Nanobody variants against archaeal elongation factor 1-beta

The target is elongation factor 1-beta from Archaea: MGEVVASLKLLPAEADTDLEALKKKLAETLPSEVRIYKFEEEPIAFGLKALIAHLVLPEDQTGKMEEVEEAVKKVEGVGEVEVLMVRRF

The starting binder is a nanobody, numbered sequentially along its chain: QLQLVESGGGLVQAGGSLRLSCTASGSVNLWGWFRQGPGKEREFVAVILIRVGRIYYVDSVKGRFTISRDNAKNTLYLQMNSLKSEDTAVYYCAATRPPDPYEQYWGKGTRVTVSS

A model of the two together, with the target as the first chain:
Amino acid sequence: MGEVVASLKLLPAEADTDLEALKKKLAETLPSEVRIYKFEEEPIAFGLKALIAHLVLPEDQTGKMEEVEEAVKKVEGVGEVEVLMVRRF
Amino acid sequence: QLQLVESGGGLVQAGGSLRLSCTASGSVNLWGWFRQGPGKEREFVAVILIRVGRIYYVDSVKGRFTISRDNAKNTLYLQMNSLKSEDTAVYYCAATRPPDPYEQYWGKGTRVTVSS
């Protein structure tokens, strides 16, 4: 019955990527069993920002984390994805 | 302590090309170019995030400017083609270094003048 929080760092595809639009697209695209706990914006440098997505997903499902990471990578506006942390919720 | 040294600036006719160089004295995390035109604020031109290789350009230079690196010389290049008078500026090399992404290092700048 447990859940985990996966924190993903997303680099924008373009310097002028609209992070609010990106948040909305992510919410529309992720698998139904994954919910967005919160977003954070992290300065990279020189005015560029990364988006931190904190996702909640079921614990102990083999391959689920890879499935979620691949789904996020395919969202329009996402350039790179880095998993920062996975922890019990 | 990171040092950045630019070179390659000069006078060029509109439509011409110029290549800027920036040599870094050590490891960099994000590395790129900014410019400041007469009476204007400094603006972003192009950067590369070294770890992932992702490159960003400001819209006004896309398709005309290309960033590249020579790792052996620890040098970043900006190839500027199809130059316009609006590109006239002092061009600054800028970088961050690991582990601190917030501490910014700047070169002294190299002047580019595009004449009509």
């Amino acid at each position: 019955m447990g859940e985990v929080v996966a924190s993903l760092k997303l680099l924008p595809a373009e310097a002028d990527t609209d992070l609010e639009a990106l948040k909305k697209k992510l919410a529309e695209t992720l698998p139904s069993e994954v919910r967005i706990y919160k977003f954070e914006e992290e300065p990279i440098a020189f005015g560029l920002k990364a988006l931190i997505a904190h996702l909640v997903l079921p614990e102990d499902q083999t391959g689920k984390m890879e499935e979620v990471e691949e789904a996020v990578k395919k969202v329009e506006g996402v350039g790179e994805v880095e998993v920062l942390m996975v922890r019990r919720f | 302590q990171l040092q950045l040294v630019e070179s390659g600036g000069g006078l060029v006719q509109a439509g011409g090309s110029l290549r800027l160089s920036c040599t870094a004295s050590g490891s960099v995390n994000l590395w790129g170019w900014f410019r400041q035109g007469p009476g204007k604020e400094r603006e972003f031109v192009a950067v590369i995030l070294i770890r992932v290789g992702r490159i960003y350009y400001v819209d006004s230079v896309k398709g005309r400017f290309t960033i590249s690196r020579d790792n052996a010389k620890n040098t970043l290049y900006l190839q500027m083609n199809s130059l316009k008078s609006e590109d006239t500026a002092v061009y600054y090399c800028a970088a961050t270094r690991p582990p601190d992404p917030y501490e910014q290092y700047w070169g002294k700048g190299t002047r580019v003048t595009v004449s009509s």

All structures and outcomes described here are computed predictions, and none has been verified by measurement.

Trial 1. Tyr56→Glu in the binder is expected to weaken the complex greatly. Tyr56 hydrogen-bonds to the backbone of target Pro12 and rests against Pro12, Glu14, Ala15 and Leu48. With glutamate, the model cannot place the binder reliably. Losing the broad ring probably hurts, as may adding negative charge near target Glu14. The starting sequence remains the working design, which changes only when a mutation improves on it.

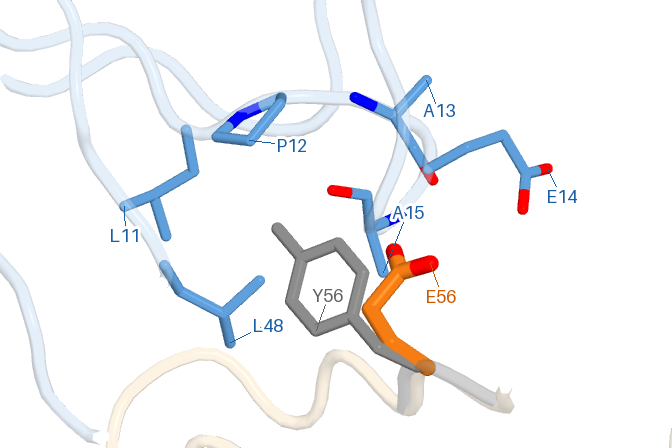
Tyr56→Glu laid onto the earlier pose near target Pro12, Glu14, Ala15 and Leu48, with the old side chain gray, the new one orange and target residues blue. Each close-up shows one of several predicted models, with close polar atoms joined by dashes; only those that persist from model to model count as bonds in the text.

Trial 2. The binder bearing Arg54→Gly is predicted to underperform the working design. Arg54 hydrogen-bonds to the target backbone at Ala13 and Gly79, lies against Gly79 and Glu80, and forms a salt bridge with Glu80. The variant has no dependable pose, plausibly because glycine offers neither the reach nor the charge to link these sites.

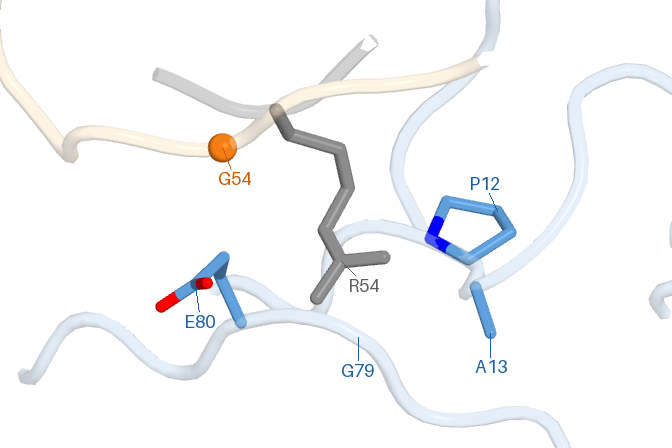
Arg54→Gly with target Pro12, Ala13, Gly79 and Glu80.

Trial 3. The modelled effect of Leu49→Trp on binding is detrimental. Leu49 meets two hydrophobic strand residues of the target, Leu11 and Ile44. Tryptophan is also hydrophobic but may be too bulky for the space, although the variant's placement is too uncertain to show a specific clash. Leucine stays.

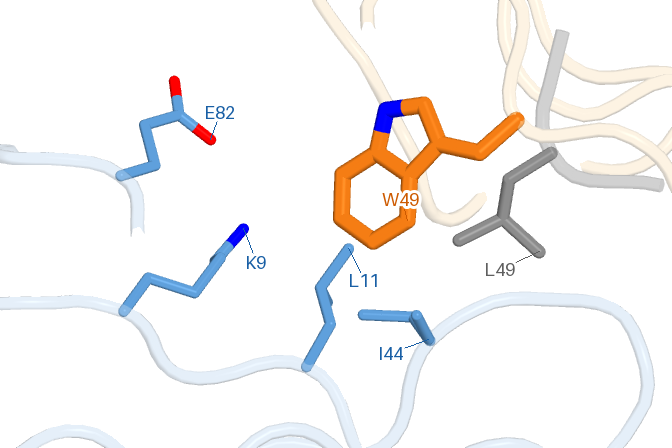
Leu49→Trp with target Lys9, Leu11, Ile44 and Glu82.

Trial 4. With Arg51→Lys, the binder is predicted to perform like the working design. Both side chains form a salt bridge with target Glu82, so the two positive groups appear interchangeable here. With nothing gained, arginine is kept.

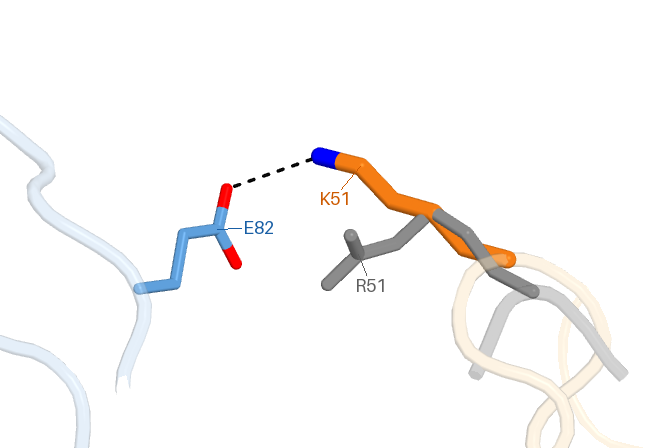
Arg51→Lys with target Glu82.

Trial 5. For the binder carrying Tyr102→Leu, predicted association is on par with the working design. Tyr102 leans on target Pro43, whereas leucine finds no consistent partner. Elsewhere, binder Tyr56 picks up target Ala13, and binder Arg51 loses its salt bridge to Glu82. Either these changes offset one another or the lost contacts matter little.

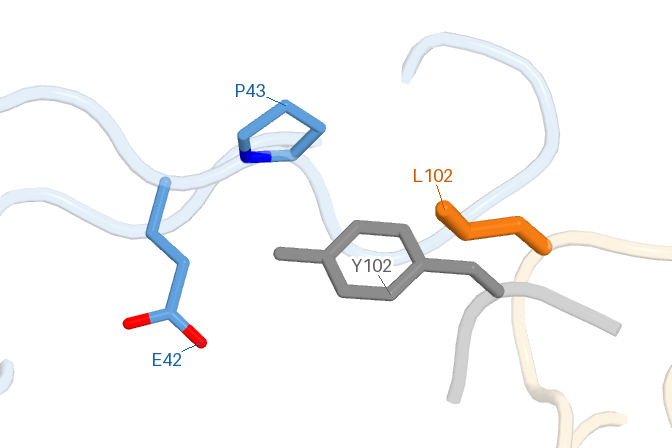
Tyr102→Leu with target Glu42 and Pro43.

Trial 6. Arg54→Asn is expected to weaken the complex. No trustworthy pose emerges for this variant. Asparagine can donate hydrogen bonds, but it is short and neutral, so it is unlikely to span target Ala13 and Gly79 and cannot form the salt bridge with Glu80. Polarity alone seems insufficient here.

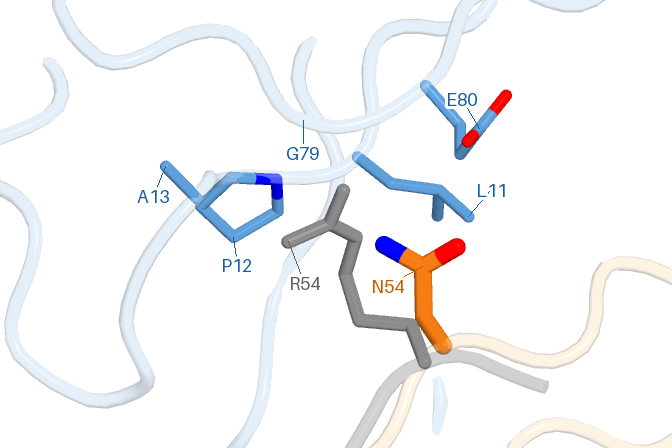
Arg54→Asn with target Leu11, Ala13, Gly79 and Glu80.

Trial 7. The binder bearing Ala95→Ser performs like the working design in the model. Alanine and serine both only graze target Phe46. Adding a small hydroxyl at so marginal a contact apparently changes little, and alanine is retained.

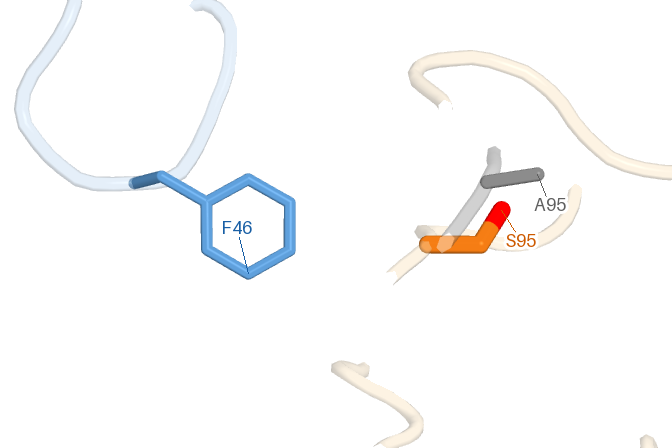
Ala95→Ser with target Phe46.

Trial 8. The computed effect of Tyr102→Phe on binding is neutral. Phenylalanine sits against target Pro43 just as tyrosine does, which suggests that the hydroxyl is dispensable. The working design is still the starting sequence.

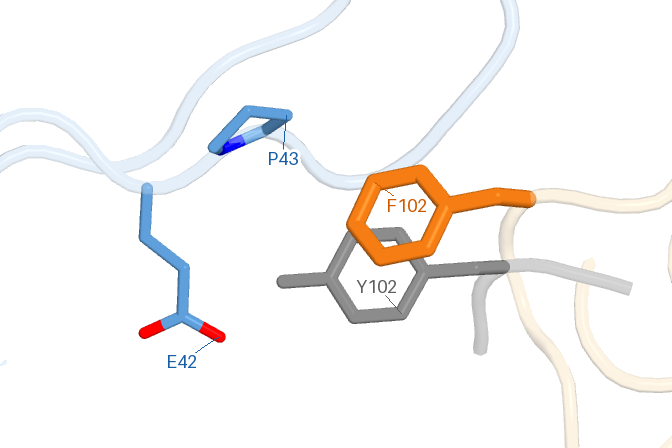
Tyr102→Phe with target Glu42 and Pro43.

Trial 9. With Leu30→Val, the binder is predicted to outperform the working design by a wide margin. Leucine contacts only target Phe46, while valine touches both Phe46 and its neighbour Ala45. Valine is shorter and branches closer to the backbone, which may let this hydrophobic stretch of the target settle more snugly against the binder. Val30 joins the working design.

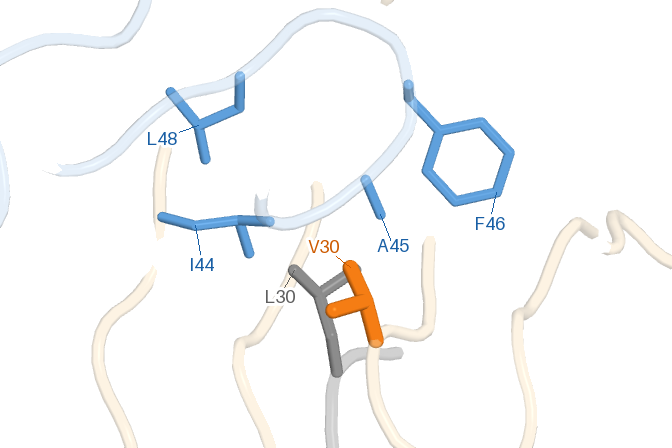
Leu30→Val with target Ile44, Ala45, Phe46 and Leu48.

Trial 10. For the binder carrying Arg54→Pro, predicted association is strongly disfavored relative to the working design. Arginine now touches target Leu11 as well as its earlier partners. Proline keeps contact with Leu11 and Glu80, and binder Val52 also reaches Leu11, but the salt bridge, both backbone hydrogen bonds and the Gly79 packing disappear. As with glycine and asparagine, losing arginine's polar network is the likely cost, and proline may also strain the binder's backbone.

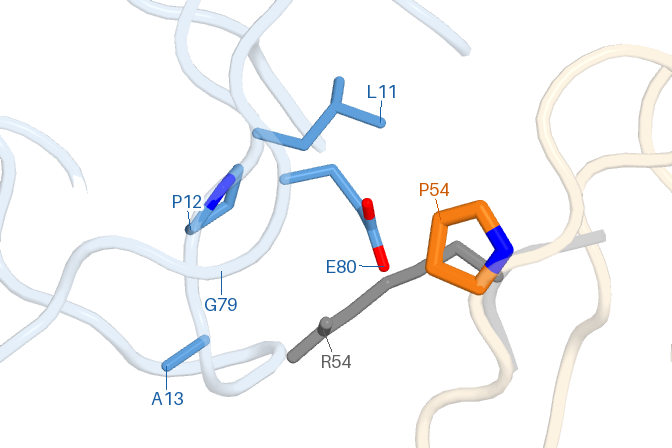
Arg54→Pro with target Leu11, Ala13, Gly79 and Glu80.

Trial 11. Tyr102→Ile is expected to leave the strength of the complex about unchanged. Isoleucine gives up the contact with target Pro43 and makes no lasting replacement. Together with the leucine and phenylalanine results, this suggests that position 102 can touch the target without contributing much.

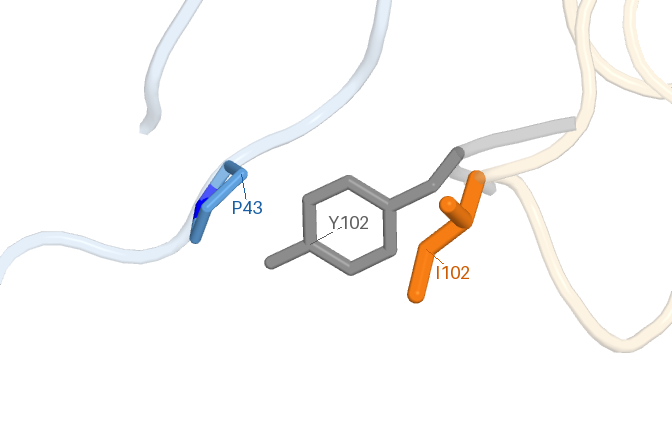
Tyr102→Ile with target Pro43.

Trial 12. The binder bearing Ala94→Phe is predicted to fall far short of the working design. Ala94 lies against target Phe46, but phenylalanine meets Ala45 instead, and the surrounding contacts shift. Binder Val30 trades target Ala45 and Phe46 for Ile44, and binder Thr96 loses Phe46. Binder Phe34 and Pro101 gain target Ala45 and Glu42, respectively. The new ring probably takes up room that Phe46 needs, so alanine stays.

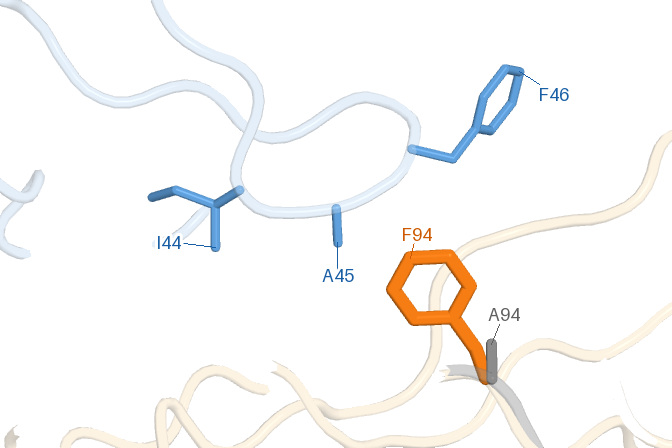
Ala94→Phe with target Ile44, Ala45 and Phe46, the old binder laid onto the new pose.

Trial 13. The predicted effect of Thr96→Val on binding is favorable. Valine keeps threonine's contact with target Phe46 and adds Ala45, while binder Pro101 gains target Ile44. The two side chains are nearly the same shape, but valine has a methyl in place of the hydroxyl, which likely suits these nonpolar neighbours better. Val96 is carried forward alongside Val30.

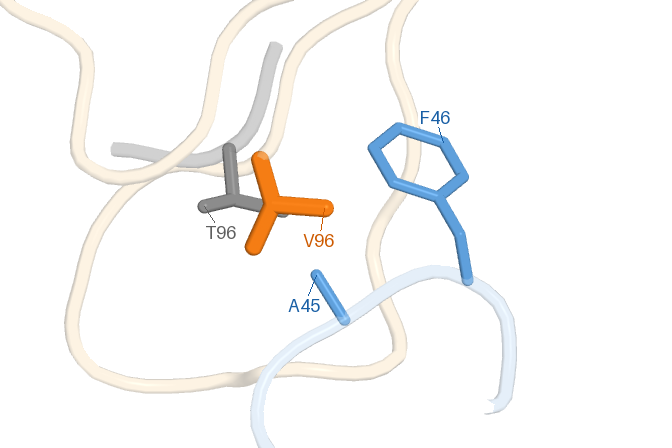
Thr96→Val with target Ala45 and Phe46.

Trial 14. With Pro101→Leu, the binder underperforms the working design in the model. Proline nestles against target Pro43 and Ile44, while leucine, though larger, only brushes them. Proline's rigid ring may help hold this binder loop in a shape that fits the target, and it is retained.

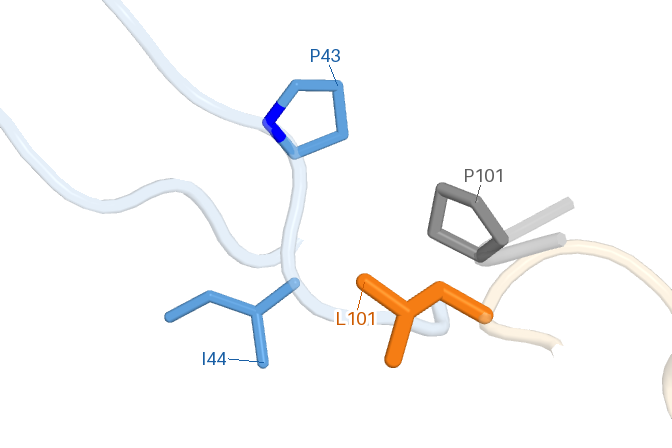
Pro101→Leu with target Pro43 and Ile44.

Trial 15. For the binder carrying Ala95→Trp, computed association is disfavored relative to the working design. Both residues make only glancing contact with target Phe46, though binder Pro101 loses target Ile44. These contacts do not clearly explain the result. Since serine is tolerated here, tryptophan's bulk may disturb the binder's own structure.

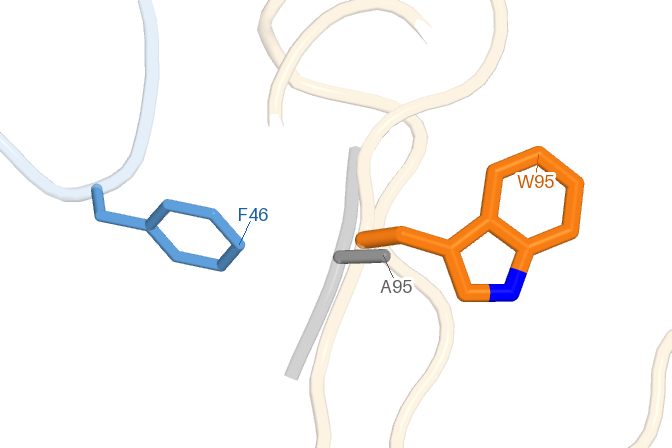
Ala95→Trp with target Phe46.

Trial 16. Tyr56→Arg is expected to weaken the complex severely. In the working design, tyrosine covers target Pro12 through Ala15 and Leu48, and hydrogen-bonds to the Pro12 backbone. With arginine, the model finds no convincing arrangement, despite the acidic target Glu14 nearby. Both charges fare badly at this position, which points to the aromatic ring's fit as the important feature.

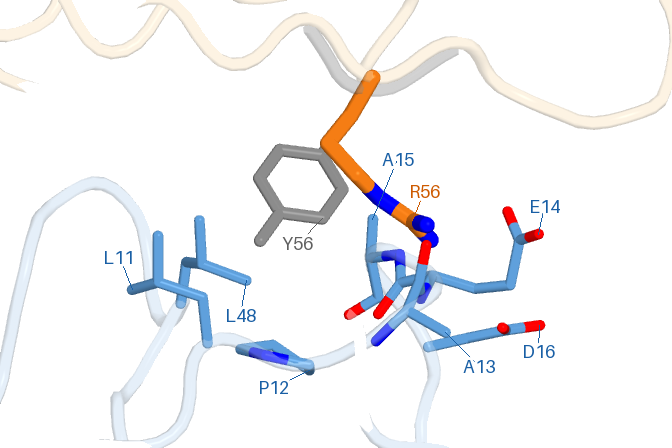
Tyr56→Arg laid onto the earlier pose, with target Leu11 through Asp16 and Leu48.

Trial 17. The binder bearing Pro98→Tyr is predicted to outperform the working design. Pro98 has no persistent contact with the target, whereas Tyr98 hydrogen-bonds to the backbone of target Ile44. Binder Pro101 loses its contact with Ile44, but the new bond, perhaps helped by a less constrained loop, appears to outweigh that. Tyr98 is kept.

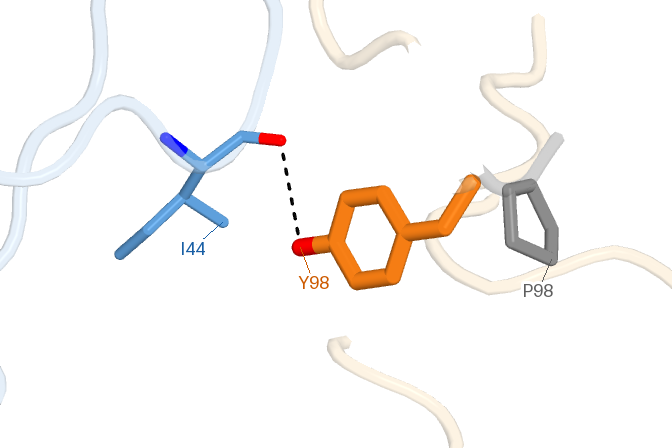
Pro98→Tyr with target Ile44.

The best design of the series combines Leu30→Val, Thr96→Val and Pro98→Tyr. It ranks far above the starting nanobody in the predictions, and its interface is modelled with confidence.

Its sequence is: QLQLVESGGGLVQAGGSLRLSCTASGSVNVWGWFRQGPGKEREFVAVILIRVGRIYYVDSVKGRFTISRDNAKNTLYLQMNSLKSEDTAVYYCAAVRYPDPYEQYWGKGTRVTVSS

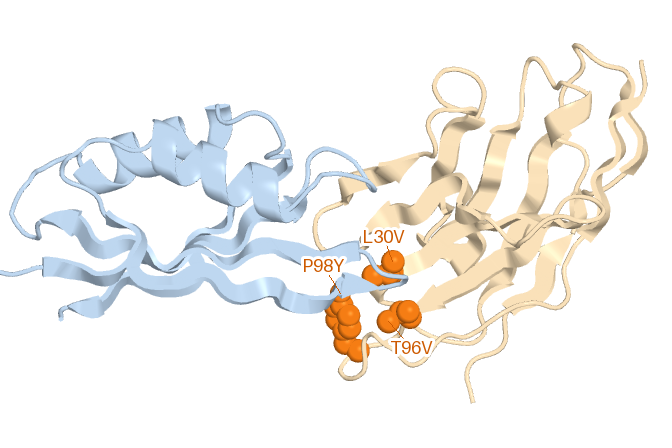
The whole final complex, with the target pale blue, the binder pale orange and the side chains that differ from the start as orange spheres.

What does this target want from a binder? The predictions favor a close-fitting, largely hydrophobic pocket for target Phe46, lined by binder Val30, Phe34, Ala94, Val96, Gln104 and Trp106. Compact nonpolar side chains suit positions 30 and 96, where valine also reaches target Ala45. Position 94 does better small, as an aromatic ring there appears to displace Phe46. The other three pocket residues are untested.

The predictions also favor two anchors on the binder. Tyr56 lays an aromatic ring against the target from Pro12 to Ala15, and Arg54 supplies a long, positive side chain for target Glu80 while bonding to the backbone at Ala13 and Gly79. Every replacement tried at either position ranks lower. Around target Ile44, the favored binder residues are a medium-sized hydrophobic Leu49, a hydrogen-bonding Tyr98 and a rigid Pro101, which rests on target Pro43.

In the model, the binder tolerates lysine at 51, serine at 95, and leucine, isoleucine or phenylalanine at 102. The changes the predictions argue against are a charge at 56, a short neutral residue at 54, leucine at 101, and bulky aromatic side chains at 49, 94 or 95.